Side-chain substitutions in a nanobody designed against excinuclease ABC subunit C

The target was excinuclease ABC subunit C from Flavobacteriaceae, possibly a single domain of it: MPFCYIIYSPQLDSYYTGSCANFDLRLKAHNSKKYVASYTSKSDDWKRFLVIQTETNKHALRLERKIKQMKSRVFIENLKKYPELVDKIKKQTSI

The starting binder was a 112-residue nanobody: EVQLVESGGGLVQAGGSLRLSCVASGITIGDYTLAWYRQPPGNERDWVATILFEDDYYADSVKGRFTVSRDNAKNTLYLQMNSLEPEDTATYYCWDSNNRIWGQGTLVTVSS

Here is the predicted structure of the unmutated complex.
């Protein structure tokens, strides 16, 4: 089951959005700086913020792109505050 | 207009405690990101603690001694500082990342 996820670094005060097949493994990889060319290598204190399950990898990627295109910290925080906003963007990015 | 106003700073002996307050106006602080930073004399502003929804995060230097919290009914962010050390001497600032607003700061001086 694929996921679109958002992680937060308190040290950087920054969000990062991605997609993956296994979130726990992906988060561990971020915090071990496995992805040396990635923005996430700037910190090792990444925390789970929001994890959205999808039925397909393509849907997870479309969600990731949608969230990144908003370029809005408030939008990211509102996704956690308002579950109906998550439902809305899942529907907007479905097949 | 969004404003953050810190209070509760002062002079305290090493081993003592203080509670800082940051009152927000012009916004409802809710569950969103809020943080404490500090600037030691002659140094850069350093991250201290962050509250985000029901999670709280701390710099390694203050873990176990400081606690960040908020009271949404009072629109106020708190920093409880225990077991204070001379190295904790700084001006403490409240920070709202979403509105990019700093408070004016409150001075904490820890004497040995």
């Amino acid at each position: 089951m694929p996921f679109c996820y958002i992680i937060y670094s308190p040290q950087l005060d920054s969000y990062y959005t991605g997609s993956c097949a296994n979130f726990d493994l992906r988060l561990k990889a971020h915090n071990s700086k496995k992805y040396v060319a990635s923005y996430t290598s700037k910190s090792d204190d990444w925390k789970r913020f929001l994890v959205i399950q999808t039925e397909t990898n393509k849907h997870a990627l479309r969600l990731e792109r949608k969230i990144k295109q908003m370029k809005s910290r408030v939008f990211i925080e509102n996704l956690k505050k308002y579950p109906e906003l998550v439902d809305k963007i899942k529907k907007q990015t479905s097949i | 207009e969004v404003q953050l106003v810190e209070s509760g700073g002062g002079l305290v002996q090493a081993g003592g405690s203080l509670r800082l307050s940051c009152v927000a106006s012009g916004i409802t602080i809710g569950d969103y990101t809020l943080a404490w930073y500090r600037q030691p004399p002659g140094n850069e502003r350093d991250w201290v603690a962050t509250i985000l929804f029901e999670d709280d995060y701390y710099a390694d230097s203050v873990k176990g001694r400081f606690t960040v919290s908020r009271d949404n009914a009072k629109n106020t962010l708190y920093l409880q500082m225990n077991s204070l050390e001379p190295e904790d001497t700084a001006t403490y600032y409240c920070w709202d990342s979403n509105n990019r607003i700093w408070g004016q700061g409150t001075l904490v001086t820890v004497s040995s």

The site on the target comprised Arg73, Val74, Glu77, Asn78, Lys80 and Lys81 in helices, Tyr8, Asp13, Tyr15, Lys47 and Phe49 in strands, and Pro10, Gln11 and Asp45 in loops. Both chains are numbered sequentially, not by an antibody scheme. Nothing here was measured; every structure and outcome was predicted. Each mutant was built on the running best and compared with it.

The first mutant changed threonine 33 to histidine in CDR1 and serine 97 to asparagine in CDR3, and its predicted hold on the target was tighter. Thr33 had hydrogen-bonded to the target's Tyr15 and Glu77. His33 bonded to Tyr8 and Glu77 and also lay against Tyr8, as suits a polar ring. Asn97 kept the serine's bond to the target's Asp13 but lost Arg73. Elsewhere, the binder's Asp31 gained a salt bridge to Lys81, its Arg100 approached the like-charged Arg73, and its Tyr32, Tyr57 and Trp95 lost contacts with Asn78, Tyr8 and Asp13, respectively. Both substitutions were carried forward.

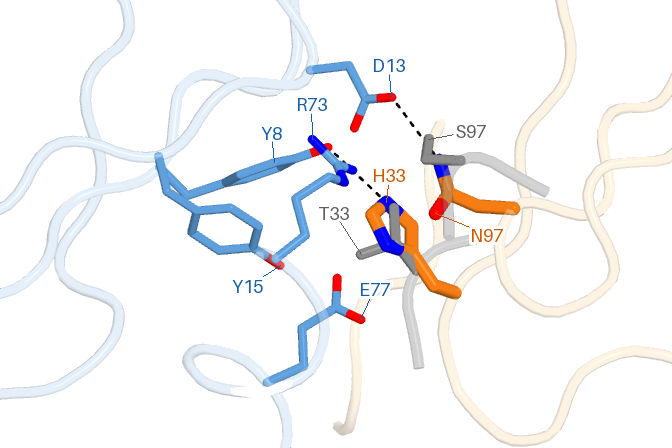
Threonine 33 to histidine and serine 97 to asparagine near the target's Tyr8, Asp13 and Glu77, with old side chains gray, new ones orange and target residues blue. These views use one predicted model apiece and draw its polar contacts as dashes; the text goes by what most predictions agree on, which may be fewer bonds.

The binder bearing tyrosine 32 to histidine and histidine 33 to serine was predicted to fall far short of the running best. No reliable pose emerged. Both original CDR1 rings had hydrogen-bonded to the target's Glu77, which shorter side chains may have struggled to reach.

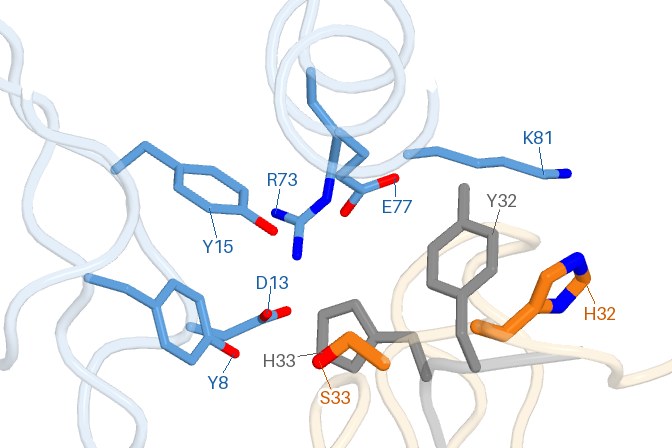
Tyrosine 32 to histidine and histidine 33 to serine, with the target's Tyr8, Glu77 and Lys81.

Incorporating leucine 52 to tyrosine in CDR2 and asparagine 98 to aspartate in CDR3 greatly reduced predicted affinity. The nanobody docked differently. Leu52 had rested on the target's Tyr8 and Phe49, whereas Tyr52 met Arg48, Leu50 and Lys80 and bonded to the Val51 backbone. The binder's residue 98 went from grazing Glu77 to grazing Val51. Tyrosine may have been too large for the leucine's place.

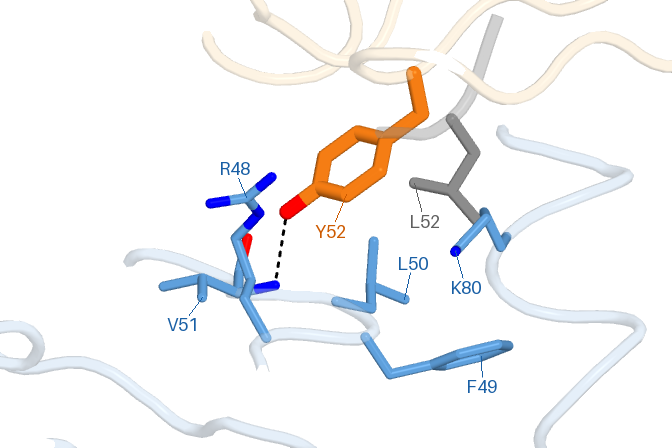
Leucine 52 to tyrosine near the target's Arg48, Leu50, Val51 and Lys80, with the old binder laid onto the new pose.

When aspartate 31 was changed to tyrosine, binding was expected to be poorer. This CDR1 carboxylate had paired with the target's Lys81, while the uncharged ring found no lasting partner. The lost salt bridge was the likely cost.

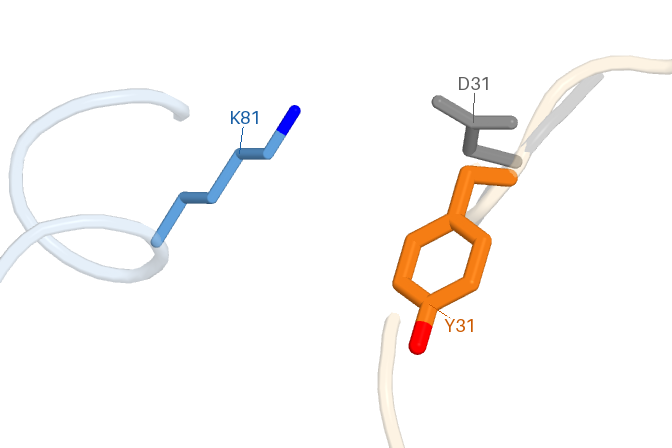
Aspartate 31 to tyrosine, with the target's Lys81.

Phenylalanine 53 to isoleucine with tyrosine 57 to tryptophan, both in CDR2, made for a much worse binder in the prediction. The complex could not be modelled with confidence. Phe53 had nestled among the target's Phe49, Glu77, Lys80 and Lys81, and Tyr57 against Pro10 and Lys47. Long charged side chains offer hydrocarbon stems for rings to lie on, and either substitution could have spoiled that fit.

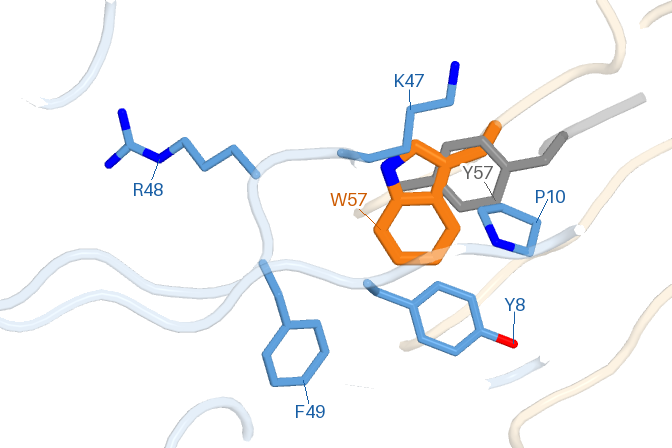
Tyrosine 57 to tryptophan, with the target's Tyr8, Pro10 and Lys47.

With tyrosine 57 changed to leucine alone, the predicted hold was far looser. Leu57 still touched the target's Lys47 but no longer Pro10, and the binder's Asp31 lost its salt bridge. New backbone-mediated hydrogen bonds, from framework Tyr37 and Trp47 to the target's Pro10 and Gln11 respectively, did not compensate. Hydrophobicity alone apparently could not replace the ring.

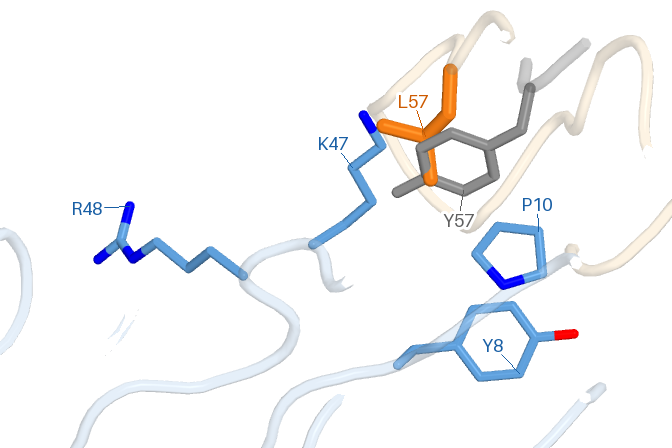
Tyrosine 57 to leucine, with the target's Pro10 and Lys47.

The binder bearing tyrosine 57 to aspartate was predicted to underperform the running best by a wide margin. Although a carboxylate might in principle pair with the target's Lys47, no dependable pose was found. This again suggested a need for a broad surface spanning Pro10 and Lys47.

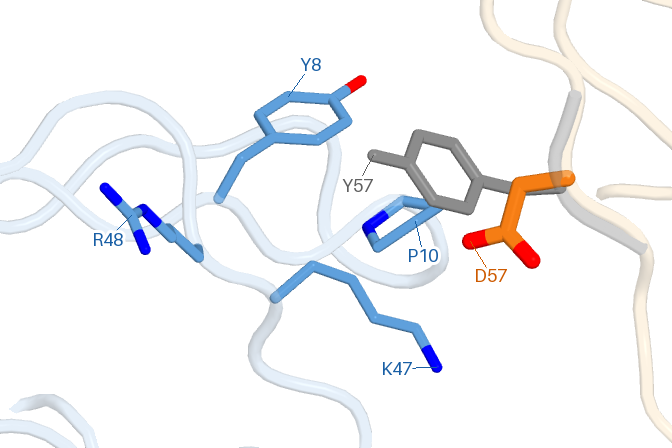
Tyrosine 57 to aspartate near the target's Pro10 and Lys47, with the mutant laid onto the earlier pose.

Introducing tyrosine 32 to arginine and phenylalanine 53 to tryptophan sharply lowered computed affinity. The binder's placement became uncertain. Both original rings had packed against the target's Glu77. Arginine could complement that acid but would also approach Lys81, and tryptophan may have crowded the space beside Phe49.

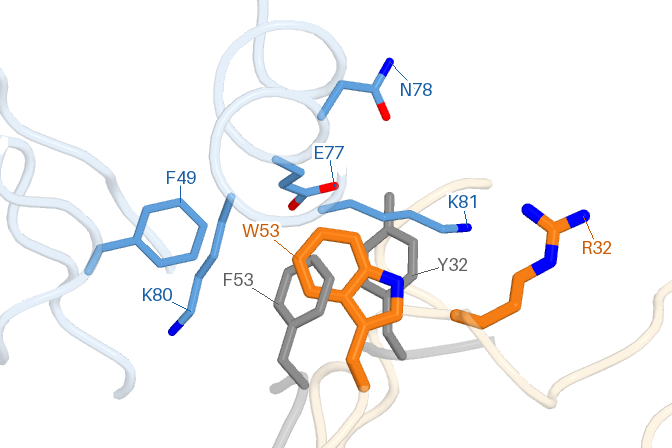
Tyrosine 32 to arginine and phenylalanine 53 to tryptophan, with the target's Phe49, Glu77, Lys80 and Lys81.

If asparagine 97 became tyrosine, binding was predicted to be much poorer. The hydrogen bond to the target's Asp13 gave way to simple packing against it, although the binder's Arg100 no longer sat near Arg73. A bulky ring was probably ill suited to this charged patch.

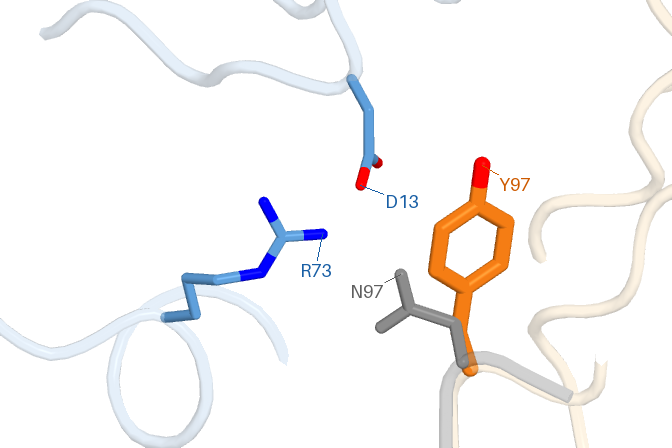
Asparagine 97 to tyrosine, with the target's Asp13 and Arg73.

Histidine 33 to threonine together with leucine 52 to aspartate yielded a far worse modelled binder. Both positions left the target's Tyr8 as the pose changed: Thr33 lay on Pro83, and Asp52 formed a salt bridge with Lys80. Since the starting design had accommodated threonine, a charge facing the aromatic Tyr8 and Phe49 was the likelier cause.

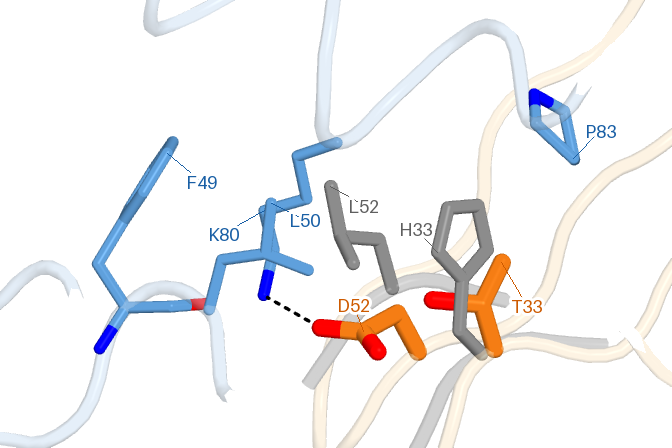
Histidine 33 to threonine and leucine 52 to aspartate near the target's Lys80 and Pro83, with the old binder laid onto the new pose.

The next mutant combined leucine 52 to isoleucine with asparagine 97 to aspartate, and its predicted grip was much looser. It settled into no trustworthy pose. Isoleucine branches nearer the backbone and may have fitted poorly against the target's Tyr8 and Phe49, while Asp97 may have been repelled by the target's Asp13.

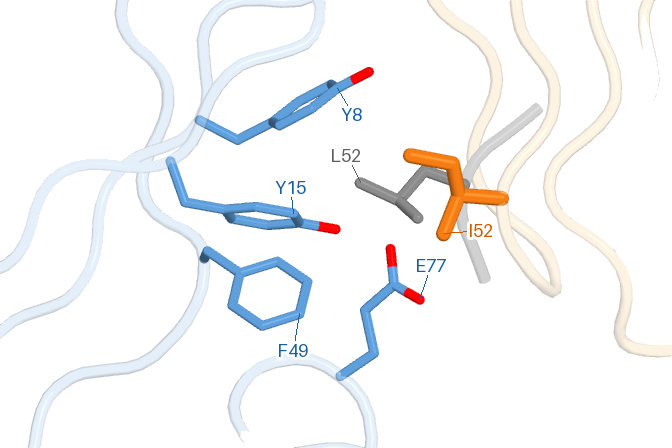
Leucine 52 to isoleucine near the target's Tyr8 and Phe49, with the mutant laid onto the earlier pose.

The binder carrying histidine 33 to tyrosine and phenylalanine 53 to valine was expected to perform far below the running best. Its docking was unresolved. Tyrosine may have been too long to sit between the target's Tyr8 and Glu77, and valine too small to span Phe49 and the helix.

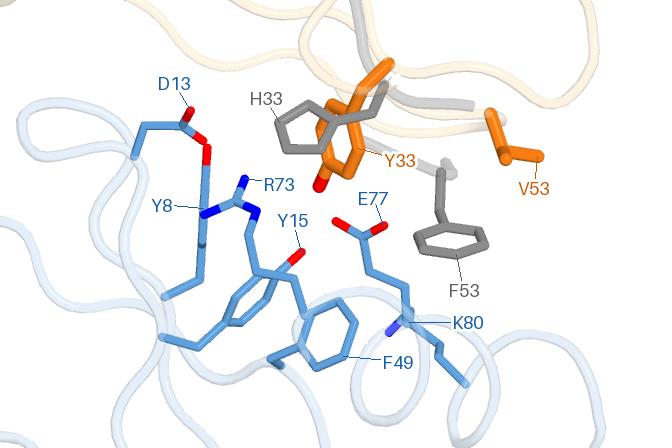
Histidine 33 to tyrosine and phenylalanine 53 to valine near the target's Tyr8, Phe49 and Glu77, with the mutant laid onto the earlier pose.

Incorporating asparagine 97 to serine boosted predicted affinity. The restored serine gave up the hydrogen bond to the target's Asp13 and only brushed Arg73, so the contacts did not explain the gain. Considered alongside the tyrosine mutant, it suggested that small size mattered more here than that bond. This mutant became the running best.

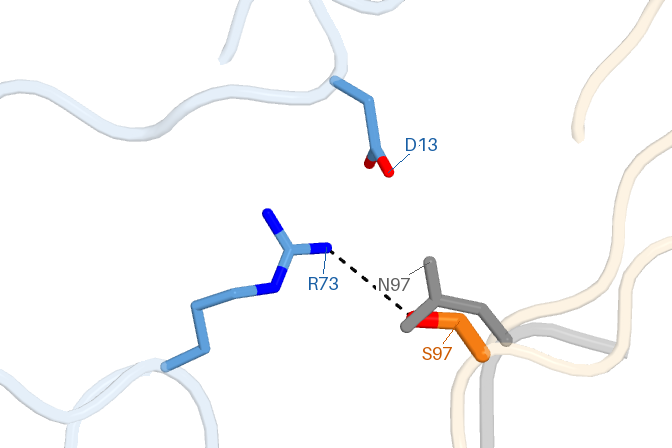
Asparagine 97 to serine, with the target's Asp13 and Arg73.

When tyrosine 32 became threonine and leucine 52 became phenylalanine, modelled binding was far poorer. No convincing complex resulted. Threonine probably could not reproduce the tyrosine's hydrogen bond to the target's Glu77 or its packing there and on Lys81, while phenylalanine may have crowded Tyr8 and Phe49.

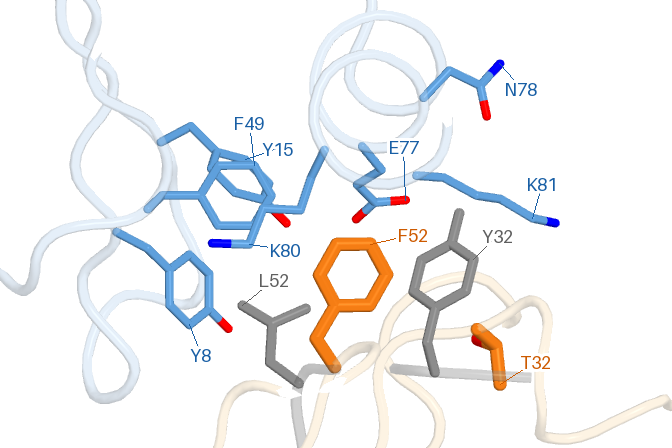
Tyrosine 32 to threonine and leucine 52 to phenylalanine, with the target's Tyr8, Phe49, Glu77 and Lys81.

Phenylalanine 53 to methionine with tyrosine 57 to glycine made for a much weaker predicted binder. The pose was again indeterminate. Glycine left no side chain to cover the target's Pro10 and Lys47, and flexible methionine may have been a poor substitute for a flat ring beside Phe49.

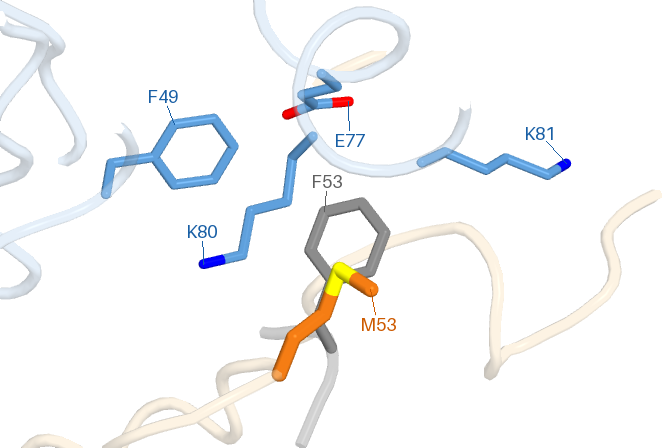
Phenylalanine 53 to methionine, with the target's Phe49, Glu77, Lys80 and Lys81.

With leucine 52 changed to tryptophan and asparagine 98 to lysine, the computed hold was far looser. No pose could be assigned with confidence. Asn98 had only grazed the target's Glu77, so overcrowding at Tyr8 and Phe49 seemed plausible, though lysine could also have been repelled by the nearby Arg73.

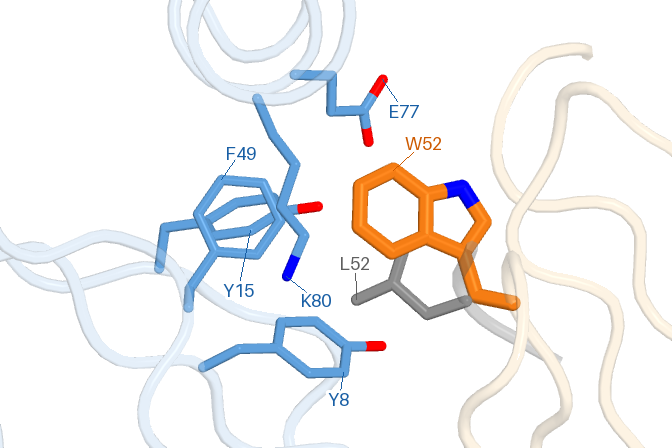
Leucine 52 to tryptophan, with the target's Tyr8 and Phe49.

The best design overall was the mutant that restored Ser97: EVQLVESGGGLVQAGGSLRLSCVASGITIGDYHLAWYRQPPGNERDWVATILFEDDYYADSVKGRFTVSRDNAKNTLYLQMNSLEPEDTATYYCWDSNNRIWGQGTLVTVSS

It had a confidently modelled interface and was predicted to bind far better than the starting nanobody. The two differed only by threonine 33 to histidine, which isolated that substitution as the source of the net gain.

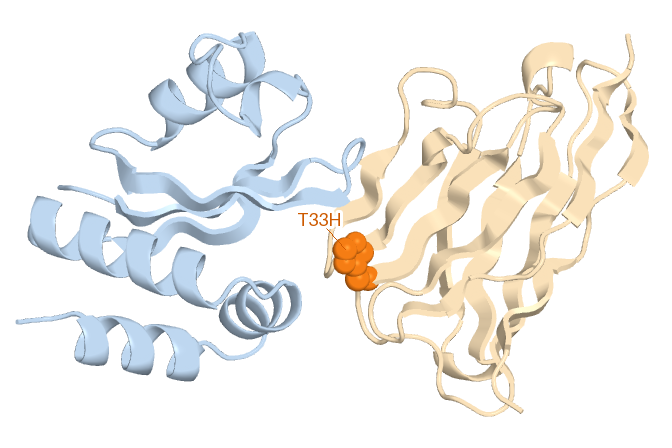
The final complex, with the target pale blue, the binder pale orange and the side chain that differs from the start as orange spheres.

In summary, the predictions favored a binder that joined the target's strands to its helix through closely fitted rings. They favored histidine at binder position 33 to engage Tyr8 and Glu77, tyrosine at 57 to cover Pro10 and Lys47, an acid at 31 facing Lys81, and a small serine at 97. The binder's Tyr32, Leu52 and Phe53 completed the surface against the target's Tyr8, Phe49, Glu77, Lys80 and Lys81, and seemed best retained, although they were only ever replaced alongside another residue. Framework Trp47, against Pro10 and Gln11, was never varied. The predictions argued against losing the ring at 57, removing the charge at 31 or adding bulk at 97 and, less certainly, against enlarging, reshaping or charging the leucine at 52.